# Nanobody mutations against ferrous iron transport protein A

Target, ferrous iron transport protein A from Eubacteriales: MNFCSLDTVKIGKTSKIIDINCNQLIKRRLFDLGIIENSNITPVFRSPFKDPTAYLIRGTIIALRSEDTQKIIVTI

Starting nanobody, numbered sequentially along the chain: QVQLQESGGGLVQAGDSLRLSCAASGRTSSIDDMGWFRQAPGKEREFVAGISWRGGTTHYADFVKGRFTISRDNVKNTVYLQMNSLKPEDTAVYYCAAWRKDFFSRWAYFFGYWGQGTQVTVSS

Predicted starting complex, target first:
Amino acid sequence: MNFCSLDTVKIGKTSKIIDINCNQLIKRRLFDLGIIENSNITPVFRSPFKDPTAYLIRGTIIALRSEDTQKIIVTI
Amino acid sequence: QVQLQESGGGLVQAGDSLRLSCAASGRTSSIDDMGWFRQAPGKEREFVAGISWRGGTTHYADFVKGRFTISRDNVKNTVYLQMNSLKPEDTAVYYCAAWRKDFFSRWAYFFGYWGQGTQVTVSS
């Protein structure tokens, strides 16, 4: 089973969230958005400047920056 | 606010083509990127294709495999999805979406705009 950080997932590739290692404030905000362990998440657009990246999760599009997505562990 | 309206769905046979349109109206200057998503009954909404507003960069989901082409008309603020070689598994409600560039934070305040959806049904 291959684990990686969410920021390394290619556009259009769906991964599953295994662990969210962000601080508690950020983790709570992610939970409020429905971003939780075992959720599927797919990067759908990336800024030409690298950040932020737009992700599809639970039928919504949200923008996340690599400083946060580096702390989110996924499996492909 | 931005309003998105899809059109062009319908009932077709396997192997047929359809062209979906998504017209954007309202405060469209806030739109950076647009795309197509789809949702079959009992499944999560999934990405189909995306196109950047200014750069023309396109992205496609792996299942598209060259069958669909996304394009845009910047004068009409309209995005198209040309769907060729349709299969029964392409049956879904197709949604147009737009992503804003103007993020006030890096969190949920940047939900995209969604259309109402257009049904595509492909019979075998």

All structures and binding effects described here were computed, and none was measured.

## CDR3 and the bases of CDR1 and CDR2

The first candidate combined G50→I in the nanobody's CDR2 with Y109→F in CDR3, and the model judged it less likely to bind than the starting design. One mutation added a branched side chain, and the other removed a hydroxyl from an aromatic ring. Neither design had a reliable pose on the target, so contacts could not explain the difference. The start remained the incumbent, meaning the best design so far.

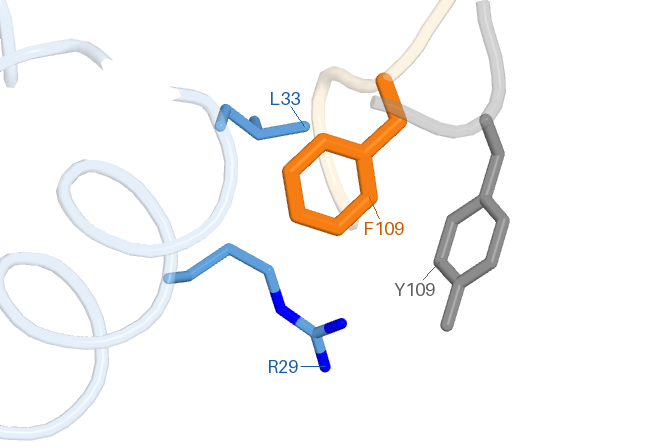
Y109→F near target R29 and L33, with the old side chain in gray, the new one in orange and target residues in blue. Throughout, dashed lines are the polar contacts of just the one model drawn; the text counts only contacts that most of the models share.

Pairing G35→F in CDR1 with F111→V in CDR3 was predicted to destabilize the complex. An aromatic ring appeared where there had been no side chain, while another gave way to a small aliphatic group. Again there was no trustworthy pose from which to tell which mutation mattered.

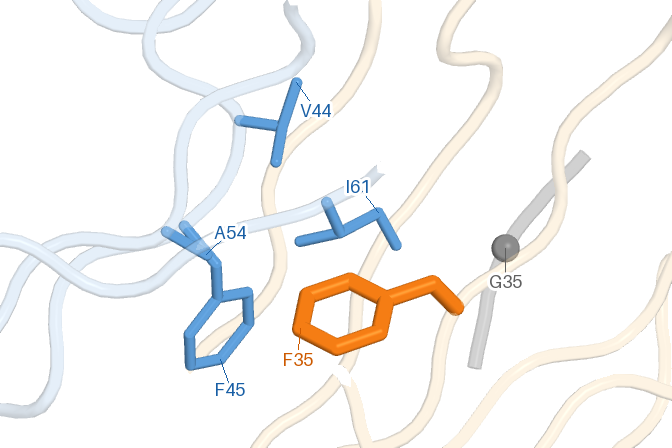
G35→F shown with target V44, F45, A54 and I61.

G50→L in CDR2 together with G112→P in CDR3 also left the nanobody less likely to bind, by the model. Glycine takes up little room and allows backbone angles that leucine and especially proline cannot adopt. Either could have disturbed the loops, but the placement on the target was still too uncertain to say.

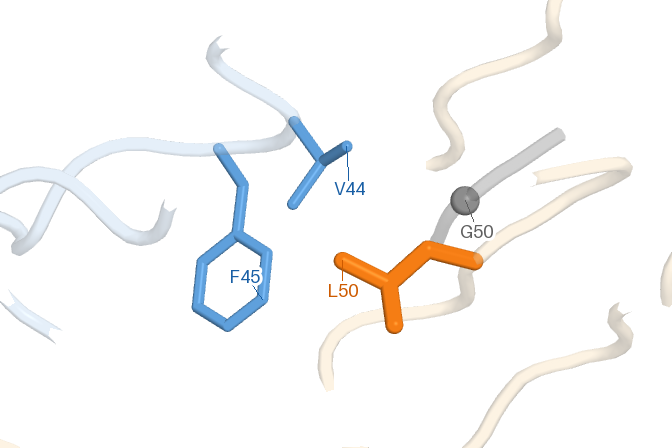
G50→L shown with target V44 and F45.

The next candidate carried D32→V in CDR1 and W99→V in CDR3, and it was predicted to stabilize the complex greatly. A credible pose emerged, with the nanobody's V99 resting against target F45, an aromatic residue on a strand. V32 had no consistent contact with the target.

Valine offers a compact, nonpolar surface to a phenyl ring, and the much larger tryptophan may have kept the two proteins from fitting together. That was only an inference, since removing the charge at nanobody position 32 could also have helped. Both mutations were kept, and this candidate became the incumbent.

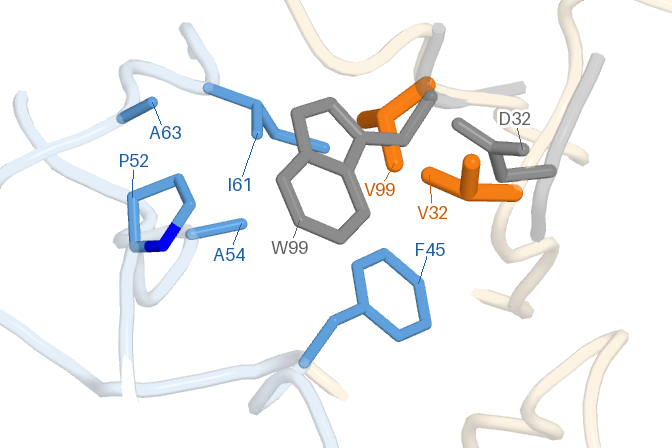
W99→V and D32→V shown with target F45, P52, A54, I61 and A63.

With I51→L in CDR2 and V99→S in CDR3, the model found binding far less likely. The incumbent's I51 had made no lasting contact with the target, whereas its V99 had lain against target F45. The candidate no longer docked convincingly. Replacing that nonpolar contact with a small, polar serine was the more obvious suspect, although the leucine could have altered the support beneath CDR2.

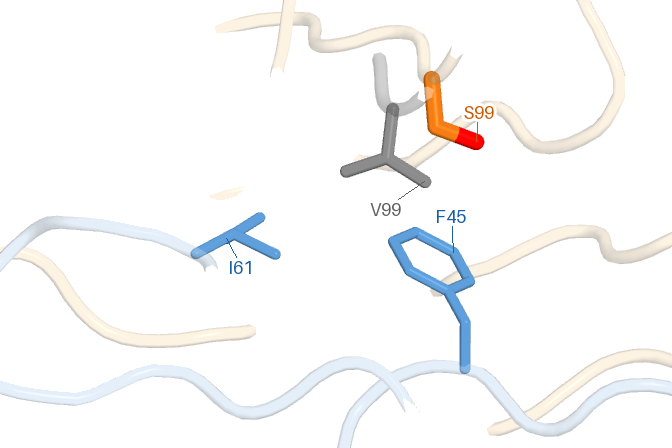
V99→S shown with target F45 and I61.

## Facing the target's helix and strands

Two CDR3 mutations, R106→S and Y109→N, were predicted to destabilize the complex severely. The nanobody's R106 had only grazed target R65, but its Y109 had packed against R29 and L33 on a target helix. A tyrosine ring can cover both a leucine and the long stem of an arginine, which a short, polar asparagine does poorly. This might explain why the pose became unreliable, though the serine's share was unknown.

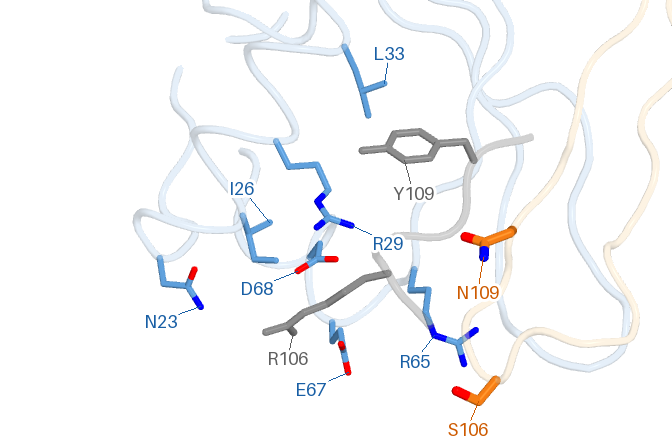
R106→S and Y109→N, overlaid on the incumbent's pose, with target N23, I26, R29, L33, R65, E67 and D68.

D33→Q in CDR1 plus R54→K in CDR2 made a candidate that was less likely to bind, by the model. The new Q33 sat against target F45 just as the aspartate had, and neither arginine nor lysine at nanobody position 54 held a steady contact. Glutamine removed a charge but put a longer polar group beside the ring. With the contacts unchanged, the reason for the decline stayed unclear.

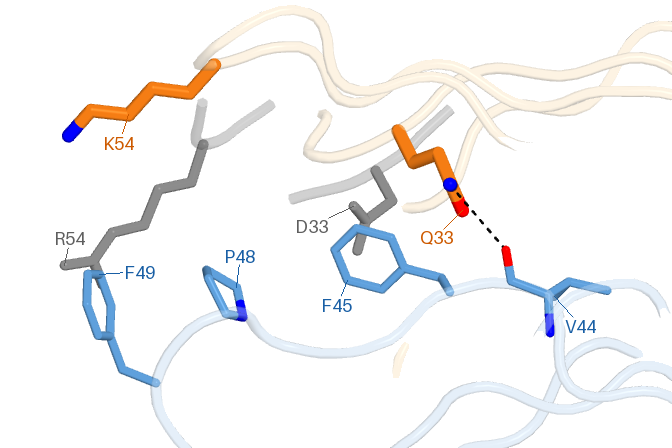
D33→Q and R54→K shown with target V44, F45, P48 and F49.

A large predicted destabilization followed R106→P and G112→D, both in CDR3. The original residues had only brushed the target, R106 at target R65 and G112 at target I61, yet the candidate had no dependable pose. Proline could have bent the loop out of shape, and aspartate would have brought a charge close to a hydrophobic strand residue. Light contact evidently did not guarantee that a position was free to change.

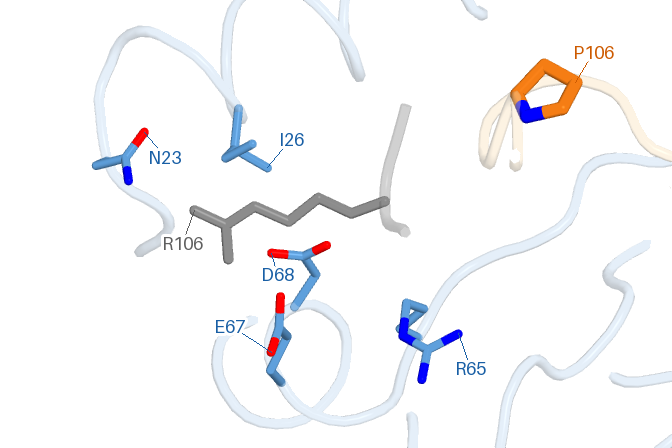
R106→P, overlaid on the incumbent's pose, with target N23, I26, R65, E67 and D68.

A97→E at the base of CDR3, combined with Y109→F, was far less likely to bind in the model's view. The incumbent's A97 had just reached target I61, and its Y109 had covered target R29 and L33. The model could not place the candidate with confidence. Phenylalanine kept the ring, so a large, charged glutamate beside the target's isoleucine looked the likelier problem. Still, Y109→F had now appeared in two unfavorable pairs, and the hydroxyl might have mattered.

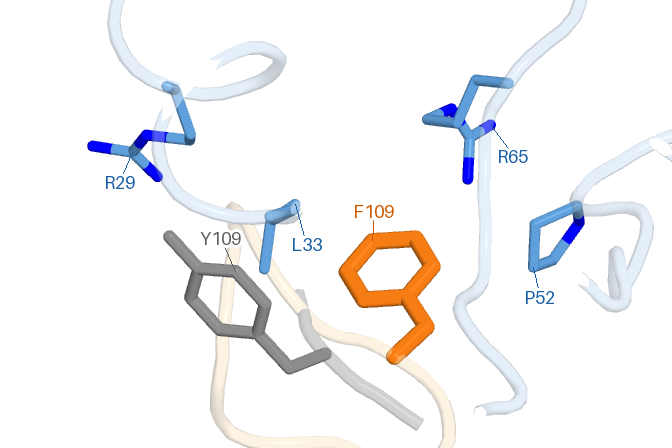
Y109→F, overlaid on the incumbent's pose, with target R29, L33, P52 and R65.

The candidate with G50→E in CDR2 and S105→T in CDR3 was predicted to be a much less stable partner for the target. The nanobody's G50 had been at the edge of target F45, while S105 had no regular contact, and afterward no clear pose remained. Isoleucine, leucine and glutamate at position 50 had all been part of unfavorable candidates. That suggested a shortage of room whatever the chemistry, although none was tested alone.

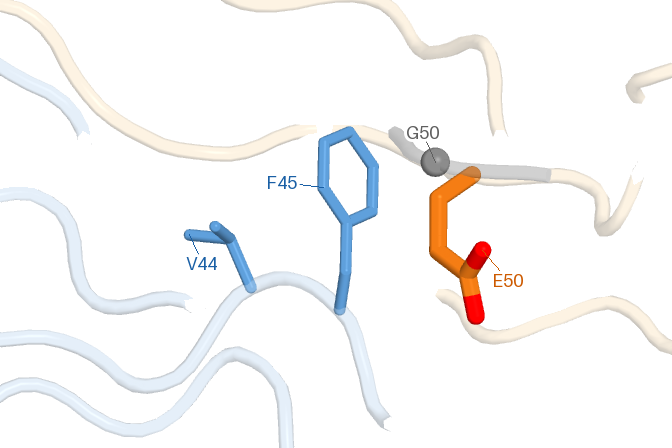
G50→E shown with target V44 and F45.

G35→A in CDR1 with Y109→V in CDR3 likewise made binding much less likely, according to the model. The incumbent's G35 had lightly touched target F45, so even an added methyl group might have crowded that ring. Valine, meanwhile, was hydrophobic but probably too short to span target R29 and L33 as the tyrosine had. The pose became uncertain, and either mutation could have been responsible.

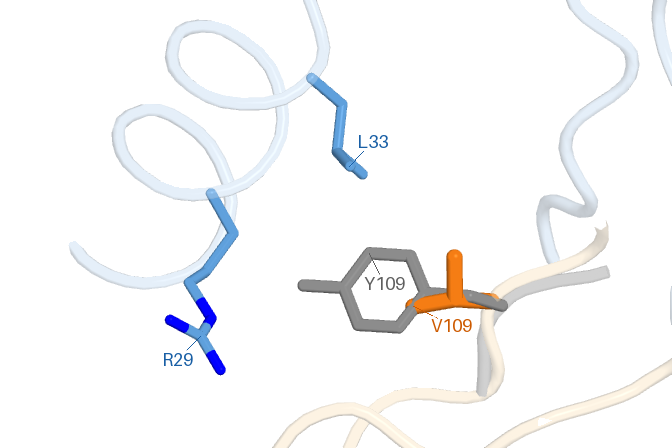
Y109→V shown with target R29 and L33.

D33→A in CDR1 and A108→I in CDR3 were predicted to stabilize the complex. The nanobody's A33 kept the packing against target F45, now without a carboxylate next to the ring. At nanobody position 108, a faint contact with target A63 gave way to a faint one with target R29 on the helix.

Alanine plausibly suited the aromatic surface better than aspartate or the glutamine tried earlier, and isoleucine offered more nonpolar surface toward the helix. Their contributions could not be separated, and both were carried into the new incumbent.

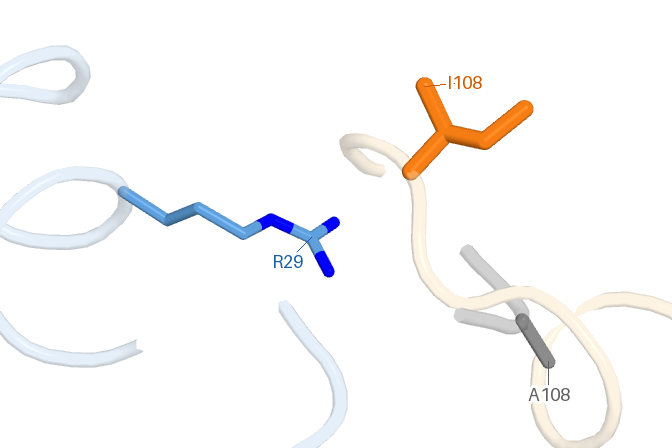
A108→I near target R29, with the earlier nanobody overlaid on the new pose.

## CDR2 and the CDR3 phenylalanines

R54→G in CDR2 and F104→L in CDR3 were predicted to destabilize the complex sharply. The nanobody's R54 had merely skimmed target P48. Its F104, however, had nestled against target R46, S47, P48, P52, T53 and A54, a loop and the strand residues flanking it. Neither replacement kept a steady contact.

Elsewhere, nanobody F37 came away from target F45, and nanobody F103 from target A54 and I61. A new backbone hydrogen bond from nanobody S105 to target R65, and packing of nanobody F111 on target A63, did not compensate. The broad, flat F104 ring probably anchored CDR3 in a way leucine could not, though the glycine might have contributed.

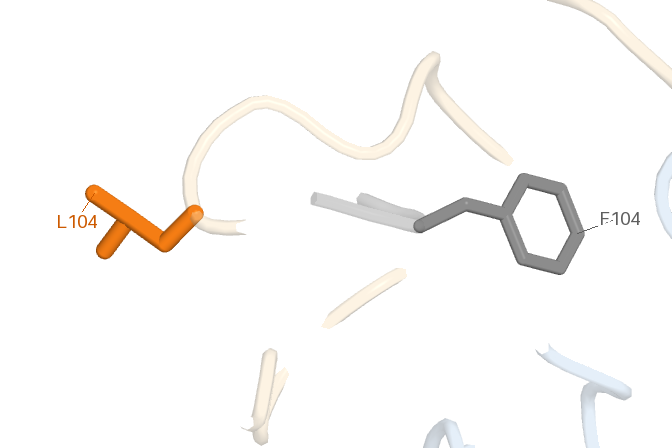
F104→L, with the incumbent overlaid on the new pose and no target residue close enough to draw.

R54→M in CDR2 with F111→L in CDR3 left the predicted likelihood of binding about the same. Methionine skimmed target P48 as arginine had, and leucine grazed target I61 as phenylalanine had. In this background, neither the charge at nanobody position 54 nor the ring at 111 seemed essential, unless their effects canceled. The incumbent was retained.

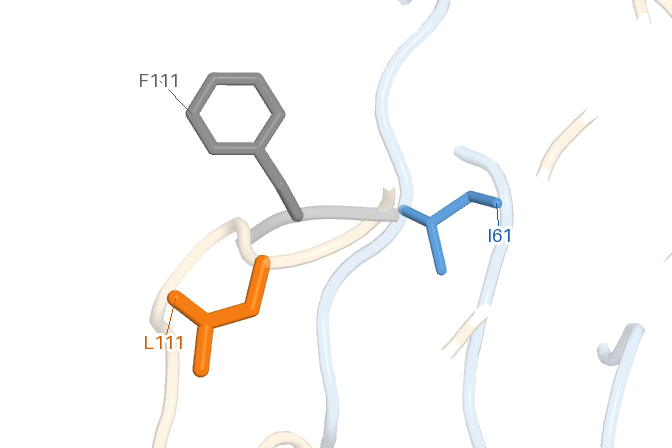
F111→L shown with target I61.

S52→D and G55→T, both in CDR2, produced a candidate that was more likely to bind, by the model. Neither position had a steady target contact before or after. The gains appeared in CDR3, where I108 and Y109 now packed against target R29 and F111 against target L33. The mutations may have adjusted CDR2 so that the nanobody sat closer to the helix, but the contacts did not reveal how. The pair was kept in the new incumbent.

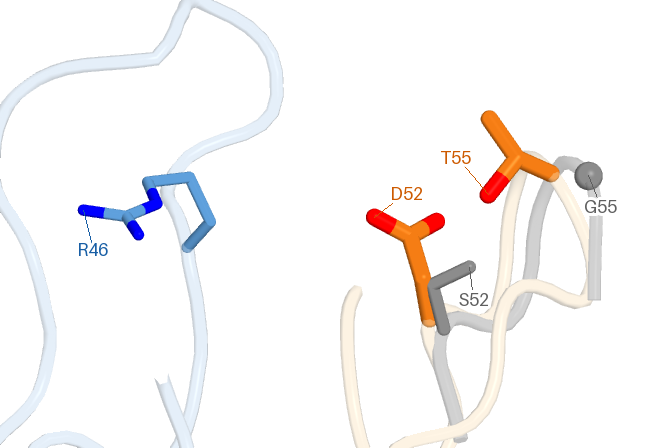
S52→D and G55→T shown with target R46.

V99→L and F104→S, both in CDR3, were predicted to destabilize the complex. The longer L99 reached target I61 as well as target F45. S104, however, lost everything the phenylalanine had touched, from target F45 through the loop to target A54.

The pose shifted. Nanobody V32 moved from target P48 to target F45, and nanobody F110 settled against target F45 and P52, while nanobody F37 left target F45 and nanobody F103 left target A54. As with F104→L, removing the ring coincided with neighboring contacts coming apart, so its loss was the likelier cause. Whether L99 would help on its own remained open.

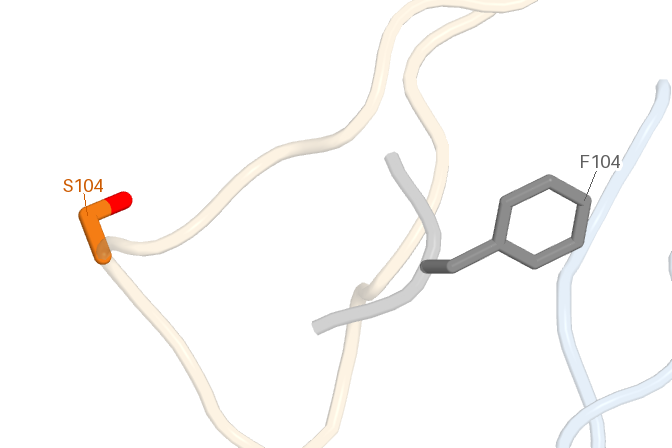
F104→S, with the incumbent overlaid on the new pose and no target residue close enough to draw.

## The interface as a whole

The best design overall carried D32→V, D33→A, S52→D, G55→T, W99→V and A108→I. It had a confidently modeled interface and was far more likely to bind than the start, by the model.

Its sequence was: QVQLQESGGGLVQAGDSLRLSCAASGRTSSIVAMGWFRQAPGKEREFVAGIDWRTGTTHYADFVKGRFTISRDNVKNTVYLQMNSLKPEDTAVYYCAAVRKDFFSRWIYFFGYWGQGTQVTVSS

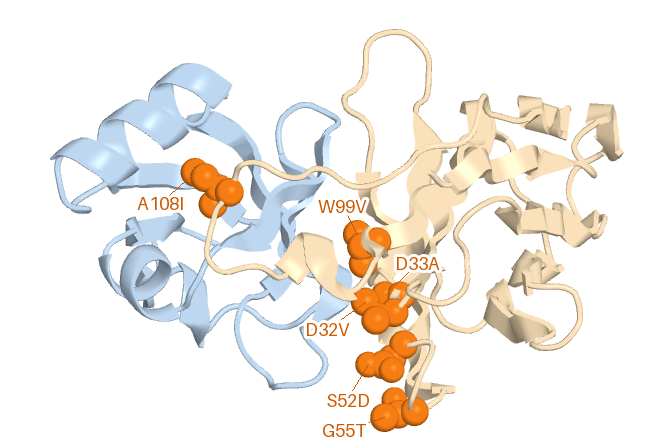
The final complex, with the target in pale blue, the nanobody in pale orange and side chains that differ from the start as orange spheres.

The predictions favored a mostly hydrophobic interface organized around target F45. Compact, nonpolar A33 and V99 on the nanobody met that ring, along with framework F37. Nanobody F104 lay against the adjoining target loop, with V32 beside target P48, and F104 was the aromatic most worth preserving. Nanobody F103 covered target A54, I61, I62 and A63, while framework W114 covered target L56, T60 and I61.

On the target helix, the model preferred large side chains with nonpolar surface: nanobody I108 and Y109 against target R29, and F111 against target L33. Polar links came from the framework, with nanobody E44 hydrogen bonding to target N40 and nanobody D62 forming a salt bridge with target K13. Neither was tested by mutation. D52 and T55 in CDR2 were favored as a pair despite lacking steady contacts.

Because every candidate changed two residues, the cautions were inferences. The predictions argued against adding side chains at nanobody G35 or G50, introducing charge at A97 or G112 near target I61, making V99 polar, replacing R106 or Y109, and giving up the ring at F104.